Editing a nanobody against an HNH nuclease domain protein

The target was an HNH nuclease domain-containing protein from Hyphomicrobiales, or possibly one domain of it: MNAPLSRREAIRARIMVCVEIVDTGYVDASGQPSPCHIWTGPDSGSGRDGGYPRMSLDGQTVAVHIVNWTNEHGFIPGKKQLDHLCRTRRCIRDDHLEMVTHKQNQKRRDQALKTRRQACP

The starting binder was a 117-residue nanobody: QLQLVESGGGLVQAGGSLRLSCTASGSVKRMGWFRQGPGKEREFVANIRWSGGKPYYADSVKGRFTISRDNAKNTLYLQMNSLKSEDTAVYYCAALEYNDDDPEIVWGKGTRVTVSS

Here is the predicted structure of the unmutated complex.
Amino acid sequence: MNAPLSRREAIRARIMVCVEIVDTGYVDASGQPSPCHIWTGPDSGSGRDGGYPRMSLDGQTVAVHIVNWTNEHGFIPGKKQLDHLCRTRRCIRDDHLEMVTHKQNQKRRDQALKTRRQACP
Amino acid sequence: QLQLVESGGGLVQAGGSLRLSCTASGSVKRMGWFRQGPGKEREFVANIRWSGGKPYYADSVKGRFTISRDNAKNTLYLQMNSLKSEDTAVYYCAALEYNDDDPEIVWGKGTRVTVSS
Repeated sequence: MNAPLSRREAIRARIMVCVEIVDTGYVDASGQPSPCHIWTGPDSGSGRDGGYPRMSLDGQTVAVHIVNWTNEHGFIPGKKQLDHLCRTRRCIRDDHLEMVTHKQNQKRRDQALKTRRQACP
Repeated sequence: QLQLVESGGGLVQAGGSLRLSCTASGSVKRMGWFRQGPGKEREFVANIRWSGGKPYYADSVKGRFTISRDNAKNTLYLQMNSLKSEDTAVYYCAALEYNDDDPEIVWGKGTRVTVSS
């Protein structure tokens, strides 16, 4: 009965009890609807300026999607970042995240900015 | 400290049903069910928000299990229908205990479910 919980299992449980499933309209690369896993738990630091949700871990404030990714998949190499395929900042679902270089992420931001400028004079 | 007490486990034939209960000693806002089969990691089964929102289920139990809660009794339920041998596990109630800086998951002691062929 009393098999010890691993750190991975404990962190997974903390996250999974705070997830709500929301259909945001995201469709994955295979064309299948893929609902987002929205963080609804407490936010350490109150999600400043529309940023990503954050949680306390080992006395540190860290982004929930990063905690979820690294807990399941391991370390993110120093020149890589996680980007949301679903464009939903509160989503922490790992298959809605893509590990990208900083240069790739900047290109996507620049394209989004151009689109916004074109839509708003 | 928050305490969680599960009940309702037992021996049941495949295709049968069981209802698990988990009573919390204090107020909770996030609760869920997990289970652990022999030699396996503890896995997620279902969650529910105390203040509403849709329940979420693991794919392996979707359509067969229903999570619910009774606010007046401070009790979480798991209705398990169409049980299969692979549902055999110790089932754990879990809740997130809030504090200012270090939210912590609290577990019950578990209740054993055995599904016989």

The site covered a target helix, the strand after it and nearby loops. Binder F34, F44, Y56, I105 and W107 covered a hydrophobic patch around target A13, M16, V17 and I21, while binder E41 and R49 formed salt bridges with target R12 and E20, respectively. Numbering is sequential along each chain, without an antibody scheme.

Every binding verdict here, like every structure, came from prediction rather than measurement. Each mutant was built on the best design so far, called the parent, and edits always refer to the binder.

The first mutant was K29R/N47Y/Y98P. K29 had no steady contact, N47 hydrogen-bonded to the backbone of target M16 and V19, and Y98 rested on target P42. For this variant, binding probably deteriorated sharply. It could not be placed reliably on the target, and this mutant alone could not show which edit was responsible.

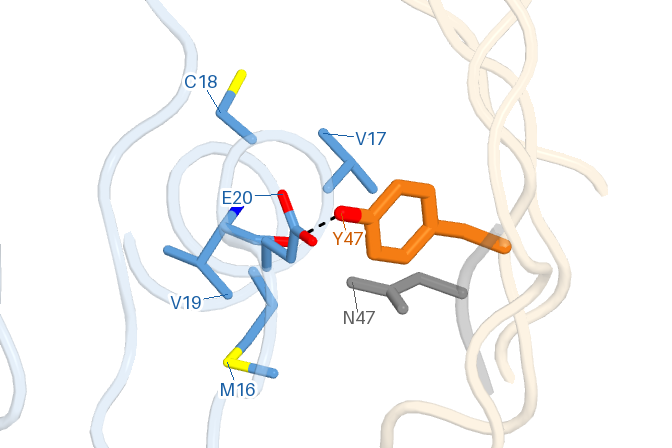
N47Y beside target M16 to E20, with the old side chain gray, the new one orange and target residues blue. Each close-up shows one of several predicted models, with close polar atoms joined by dashes; the text goes by what most predictions agree on, which may be fewer bonds.

Next came N47Y alone, replacing the same backbone-bonding asparagine. Predicted affinity for the target worsened greatly, again with no reliable pose. This edit was therefore enough for a large loss, perhaps because a tyrosine ring is too bulky to sit so close to the target's main chain.

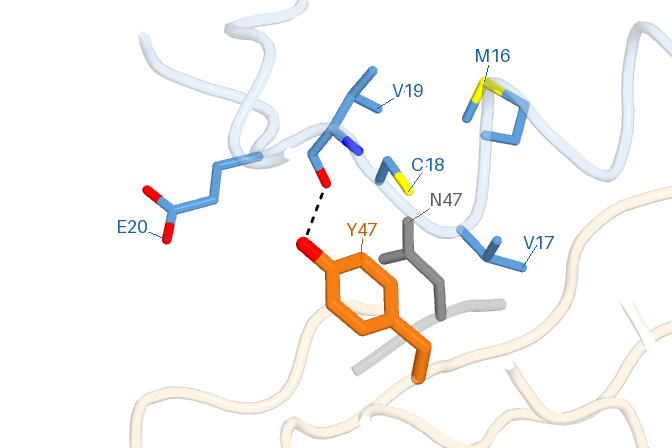
N47Y with target M16, V17, C18, V19 and E20.

R49Y replaced the arginine that paired with target E20. Checked in silico, it looked like a downgrade. The pose was too uncertain to read contacts from, but a neutral tyrosine cannot form a salt bridge, which plausibly explains the cost.

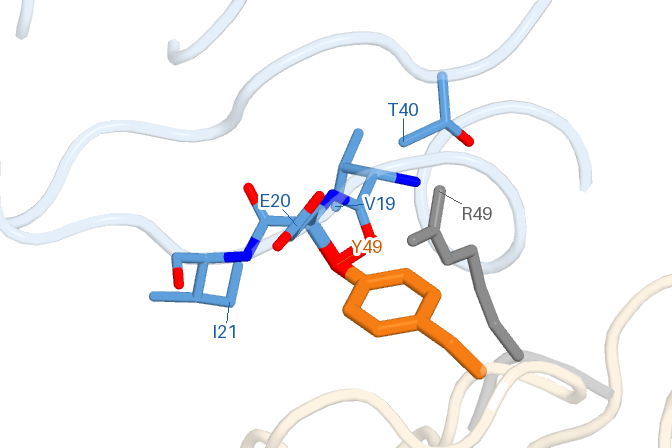
R49Y near target V19, E20, I21 and T40.

N47Y/P103Q/I105V combined the tyrosine with two other edits. P103 had made a backbone hydrogen bond to target R14 and touched target P42, while I105 lay against target A13, R14 and V17. In models of the complex, this mutant bound far less favorably than the parent. No dependable pose emerged, and since N47Y could account for the loss, little could be learned about its companions.

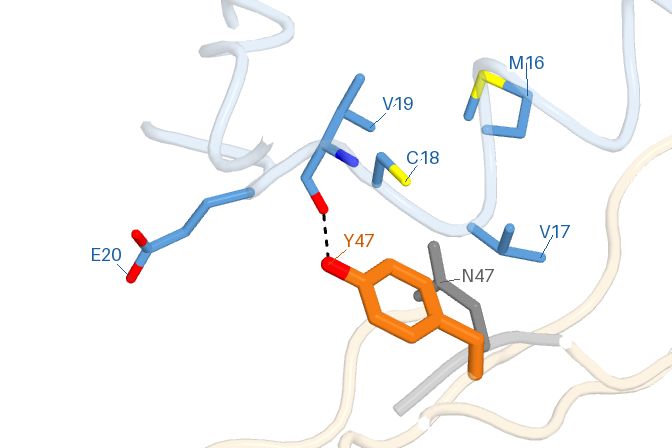
The N47Y edit of this mutant, facing target M16 to E20.

G53Y/K54L/P103Y changed that same proline, along with G53, which only grazed target E20, and K54, which had no lasting contact. The edits left predicted binding about on par with the parent and were not kept. Y103 hydrogen-bonded to the backbone of target R14 and lay against target R14, C18 and P42, yet the added contact brought no net gain.

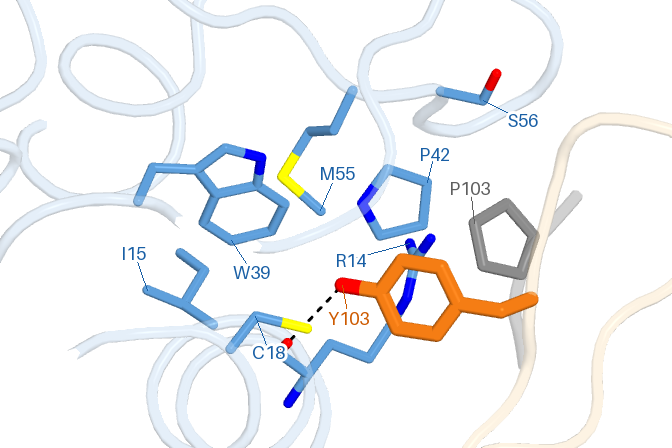
P103Y among target residues including R14, C18, W39 and P42.

P103Y was then tried alone, replacing the proline beside target R14 and P42. With it introduced, predicted binding improved, and this mutant became the parent. The tyrosine bonded to the backbone of target R14 and packed against both residues, while binder D102 traded a hydrogen bond with target S56 for a salt bridge to R14. The broad ring probably covered this surface better than proline. G53Y/K54L had apparently cancelled the benefit, for reasons the contacts did not reveal.

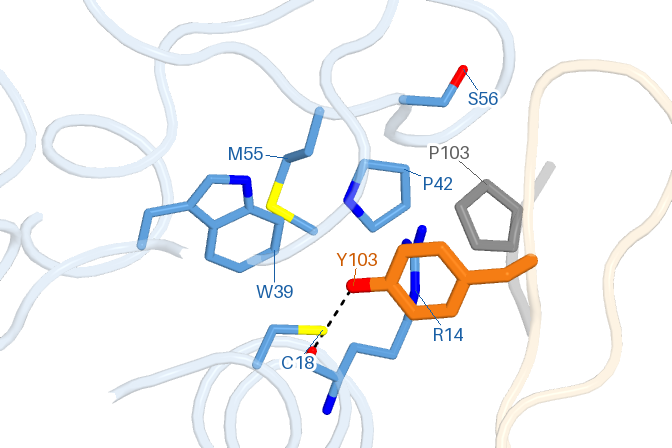
P103Y with target R14, C18, W39, P42, M55 and S56.

N47I/D101L/D102Y followed. In the new parent, N47 bonded to the backbone of target M16, V17 and V19, D101 brushed target S44, and D102 paired with target R14 and touched target S56. Binding probably deteriorated a great deal for this variant, which had no trustworthy pose. Removing two acidic side chains near a target arginine may have hurt, but no edit was isolated.

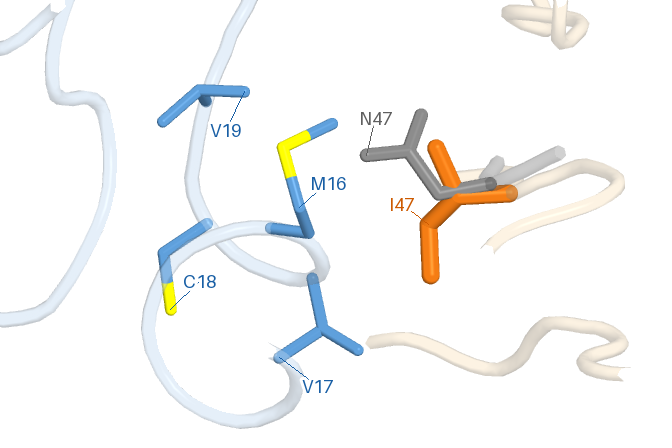
N47I beside target M16, V17, C18 and V19.

R30H/Y56F/I105K altered three interface residues. R30 had touched target C18 and hydrogen-bonded to target T40, Y56 had covered target M16, V19 and I21, and I105 had lain along the target helix. Computed affinity was much worse, and the binding geometry was uncertain. A lysine facing hydrophobic residues and the positive target R14 is one suspect, though either other edit could have contributed.

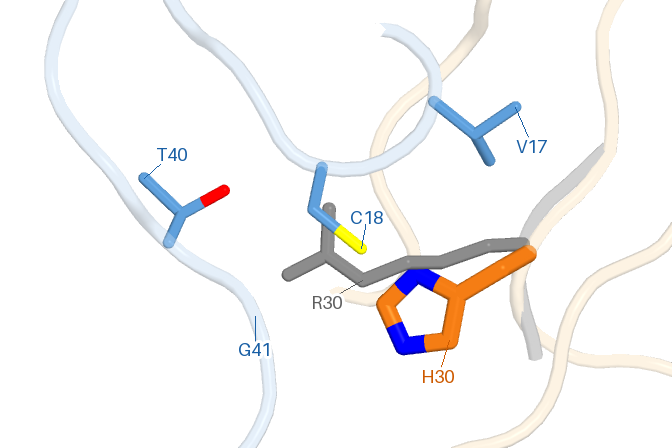
R30H, with the variant laid onto the earlier design's pose, near target V17, C18, T40 and G41.

R49Y/Y103S replaced both the partner of target E20 and the ring against target R14 and P42. In silico, this looked like a step down. Y49 found no steady contact, S103 made only a backbone hydrogen bond to target R14, and binder D102 lost its salt bridge. Lost charge pairing and lost packing may both have mattered.

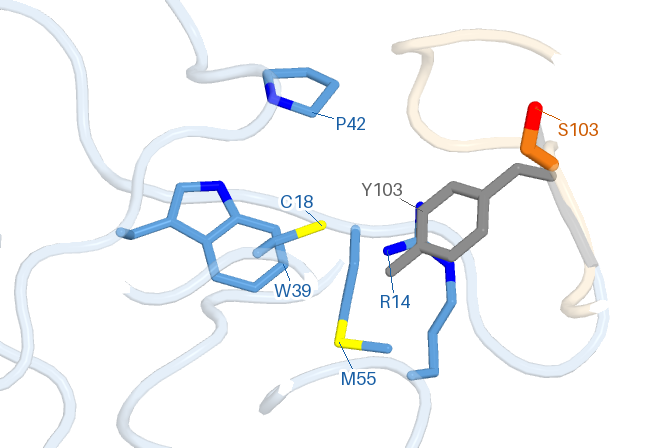
Y103S near target R14, C18, W39, P42 and M55.

N47I/L96V/I105V edited three residues that all touched target V17. N47 also bonded to the target backbone, and I105 reached target A13 and R14. In the modelled complex, this mutant bound more favorably than the parent and took its place. All three new side chains kept contact with target V17, although I47 gave up the hydrogen bonds. Binder F34 gained contact with target M16, F44 with target I21, and Y56 with target E20. Compact branched side chains may have let this face settle better, but the credit belongs to the set.

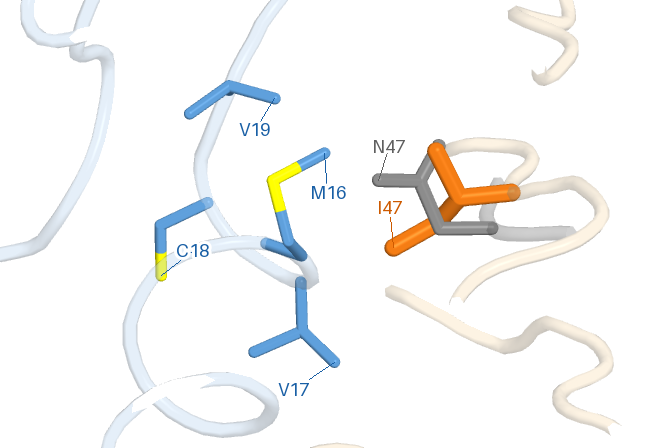
N47I against target M16 to V19.

Y103N replaced a tyrosine that now lay against target R14, C18 and P42. The edit presumably made the binder inferior to the parent in predicted affinity. N103 touched only target C18, and the salt bridge from binder D102 to target R14 disappeared, again suggesting that a small polar residue covered this surface poorly.

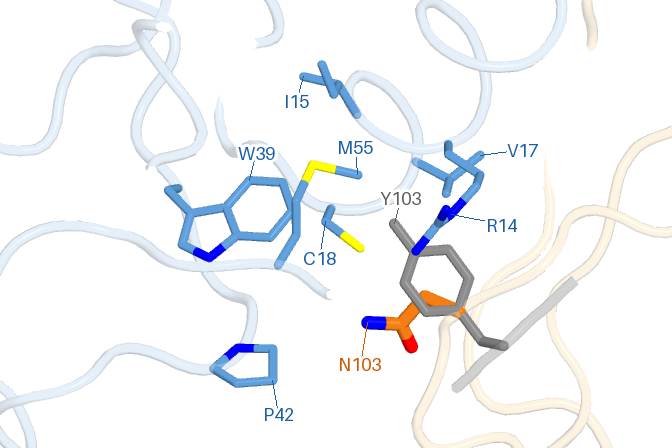
Y103N among target residues including R14, C18, W39 and P42.

Y98W enlarged the ring resting on target P42. When it was introduced, predicted binding held roughly steady, and the parent stayed. W98 touched the same proline, so the extra ring area apparently found nothing more to do.

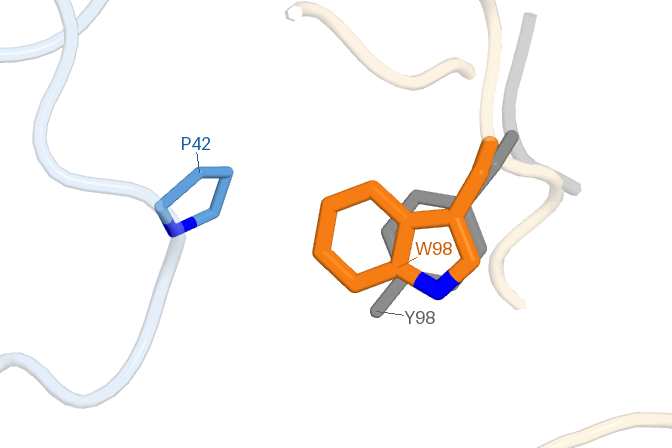
Y98W beside target P42.

Y98E put an acid in place of that same ring on target P42. For this variant, binding probably persisted about unchanged, and the edit was not carried forward. E98 had no stable contact, and several contacts shifted elsewhere. Together, the two results suggested that packing at position 98 contributed little.

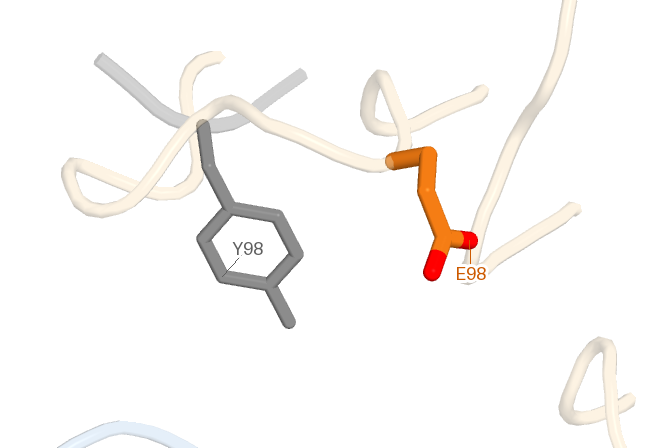
Y98E, with the old binder laid onto the new pose and no target residue close enough to be drawn.

I47N/G52S restored asparagine where isoleucine had touched target V17, and changed a glycine with no steady contact. Predicted affinity improved, making this the parent. N47 again bonded to the backbone of target M16 and V19, and binder R30 gained a salt bridge with target E20. The restored hydrogen bonds are a likely reason. S52 made no lasting contact, but an indirect contribution could not be excluded.

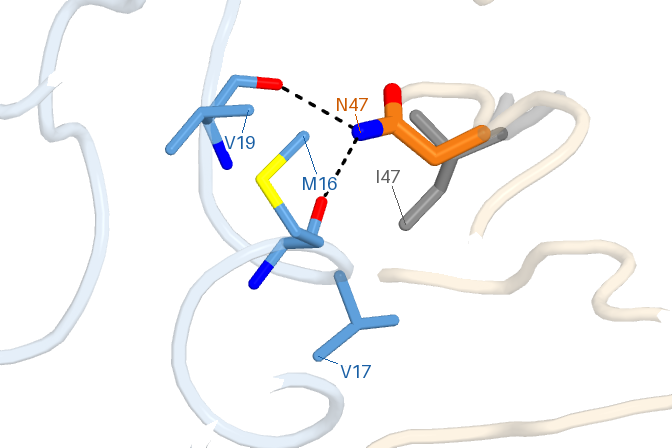
I47N with target M16, V17 and V19.

N47Y/Y103F changed that asparagine and the tyrosine that bonded to the backbone of target R14 and now also touched target C18, W39 and P42. Checked computationally, it looked like a large downgrade. F103 kept the ring's packing, whereas Y47 merely touched target V17, and binder F34 and F44 lost contact with target M16 and I21, respectively. Given its effect alone, N47Y was the likelier cause, perhaps by wedging the surfaces apart.

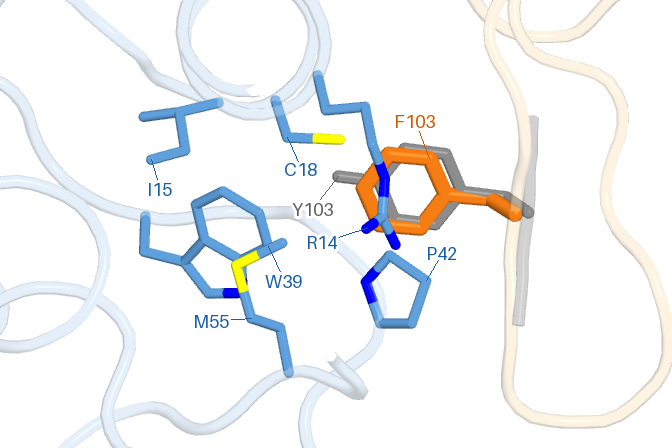
Y103F among target R14, I15, C18, W39, P42 and M55.

N47Y/V96L/Y103Q edited the same two positions plus the valine against target V17. As modelled, it bound far less favorably than the parent. Y47 touched target V19 and bonded to its backbone, L96 stayed on target V17, and Q103 reached only target P42. Bulk at 47 and thinner packing at 103 could both have contributed.

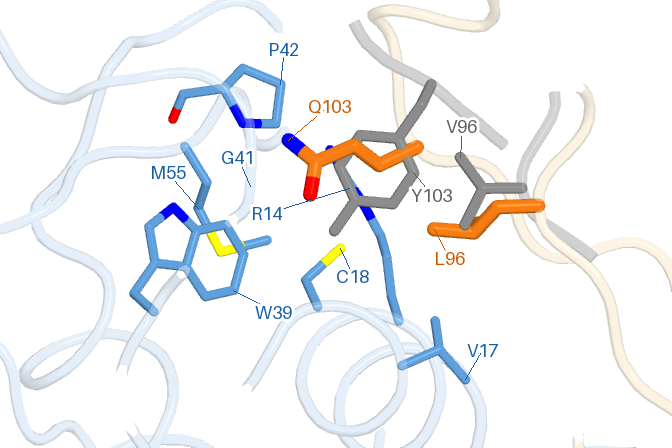
Y103Q and V96L near target residues including R14, V17, C18, W39 and P42.

The best design overall was the I47N/G52S mutant, which differed from the start by G52S/L96V/P103Y/I105V. It had a confidently modelled interface and was predicted to bind far better than the start: QLQLVESGGGLVQAGGSLRLSCTASGSVKRMGWFRQGPGKEREFVANIRWSSGKPYYADSVKGRFTISRDNAKNTLYLQMNSLKSEDTAVYYCAAVEYNDDDYEVVWGKGTRVTVSS

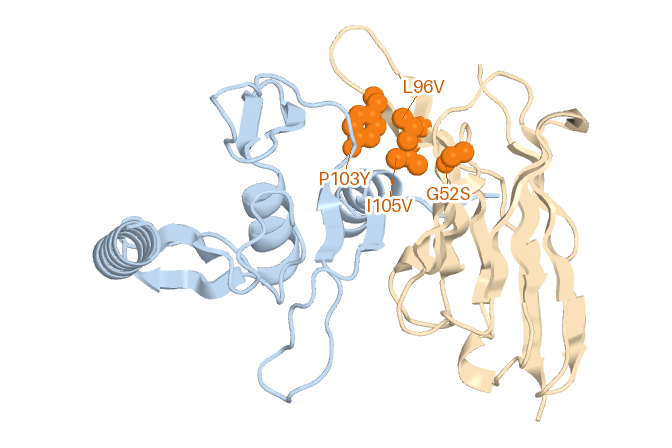
The whole final complex, with the target pale blue, the binder pale orange and side chains that differ from the start as orange spheres.

The predictions favored a binder with a small side chain at 47, preferably asparagine bonding to the backbone of target M16 and V19, though isoleucine was accommodated alongside valines at 96 and 105. They favored tyrosine at 103, spread over target R14, C18, W39 and P42, and arginine at 49 opposite target E20. In the best model, binder F34, F44, Y56, V96 and W107 covered the hydrophobic patch, R30 bonded to target T40, and the acidic E41 and D102 met target arginines, although none of these was tested alone. Position 98 was permissive. The things to avoid were tyrosine at 47 above all, a small polar residue at 103, and loss of the positive charge at 49.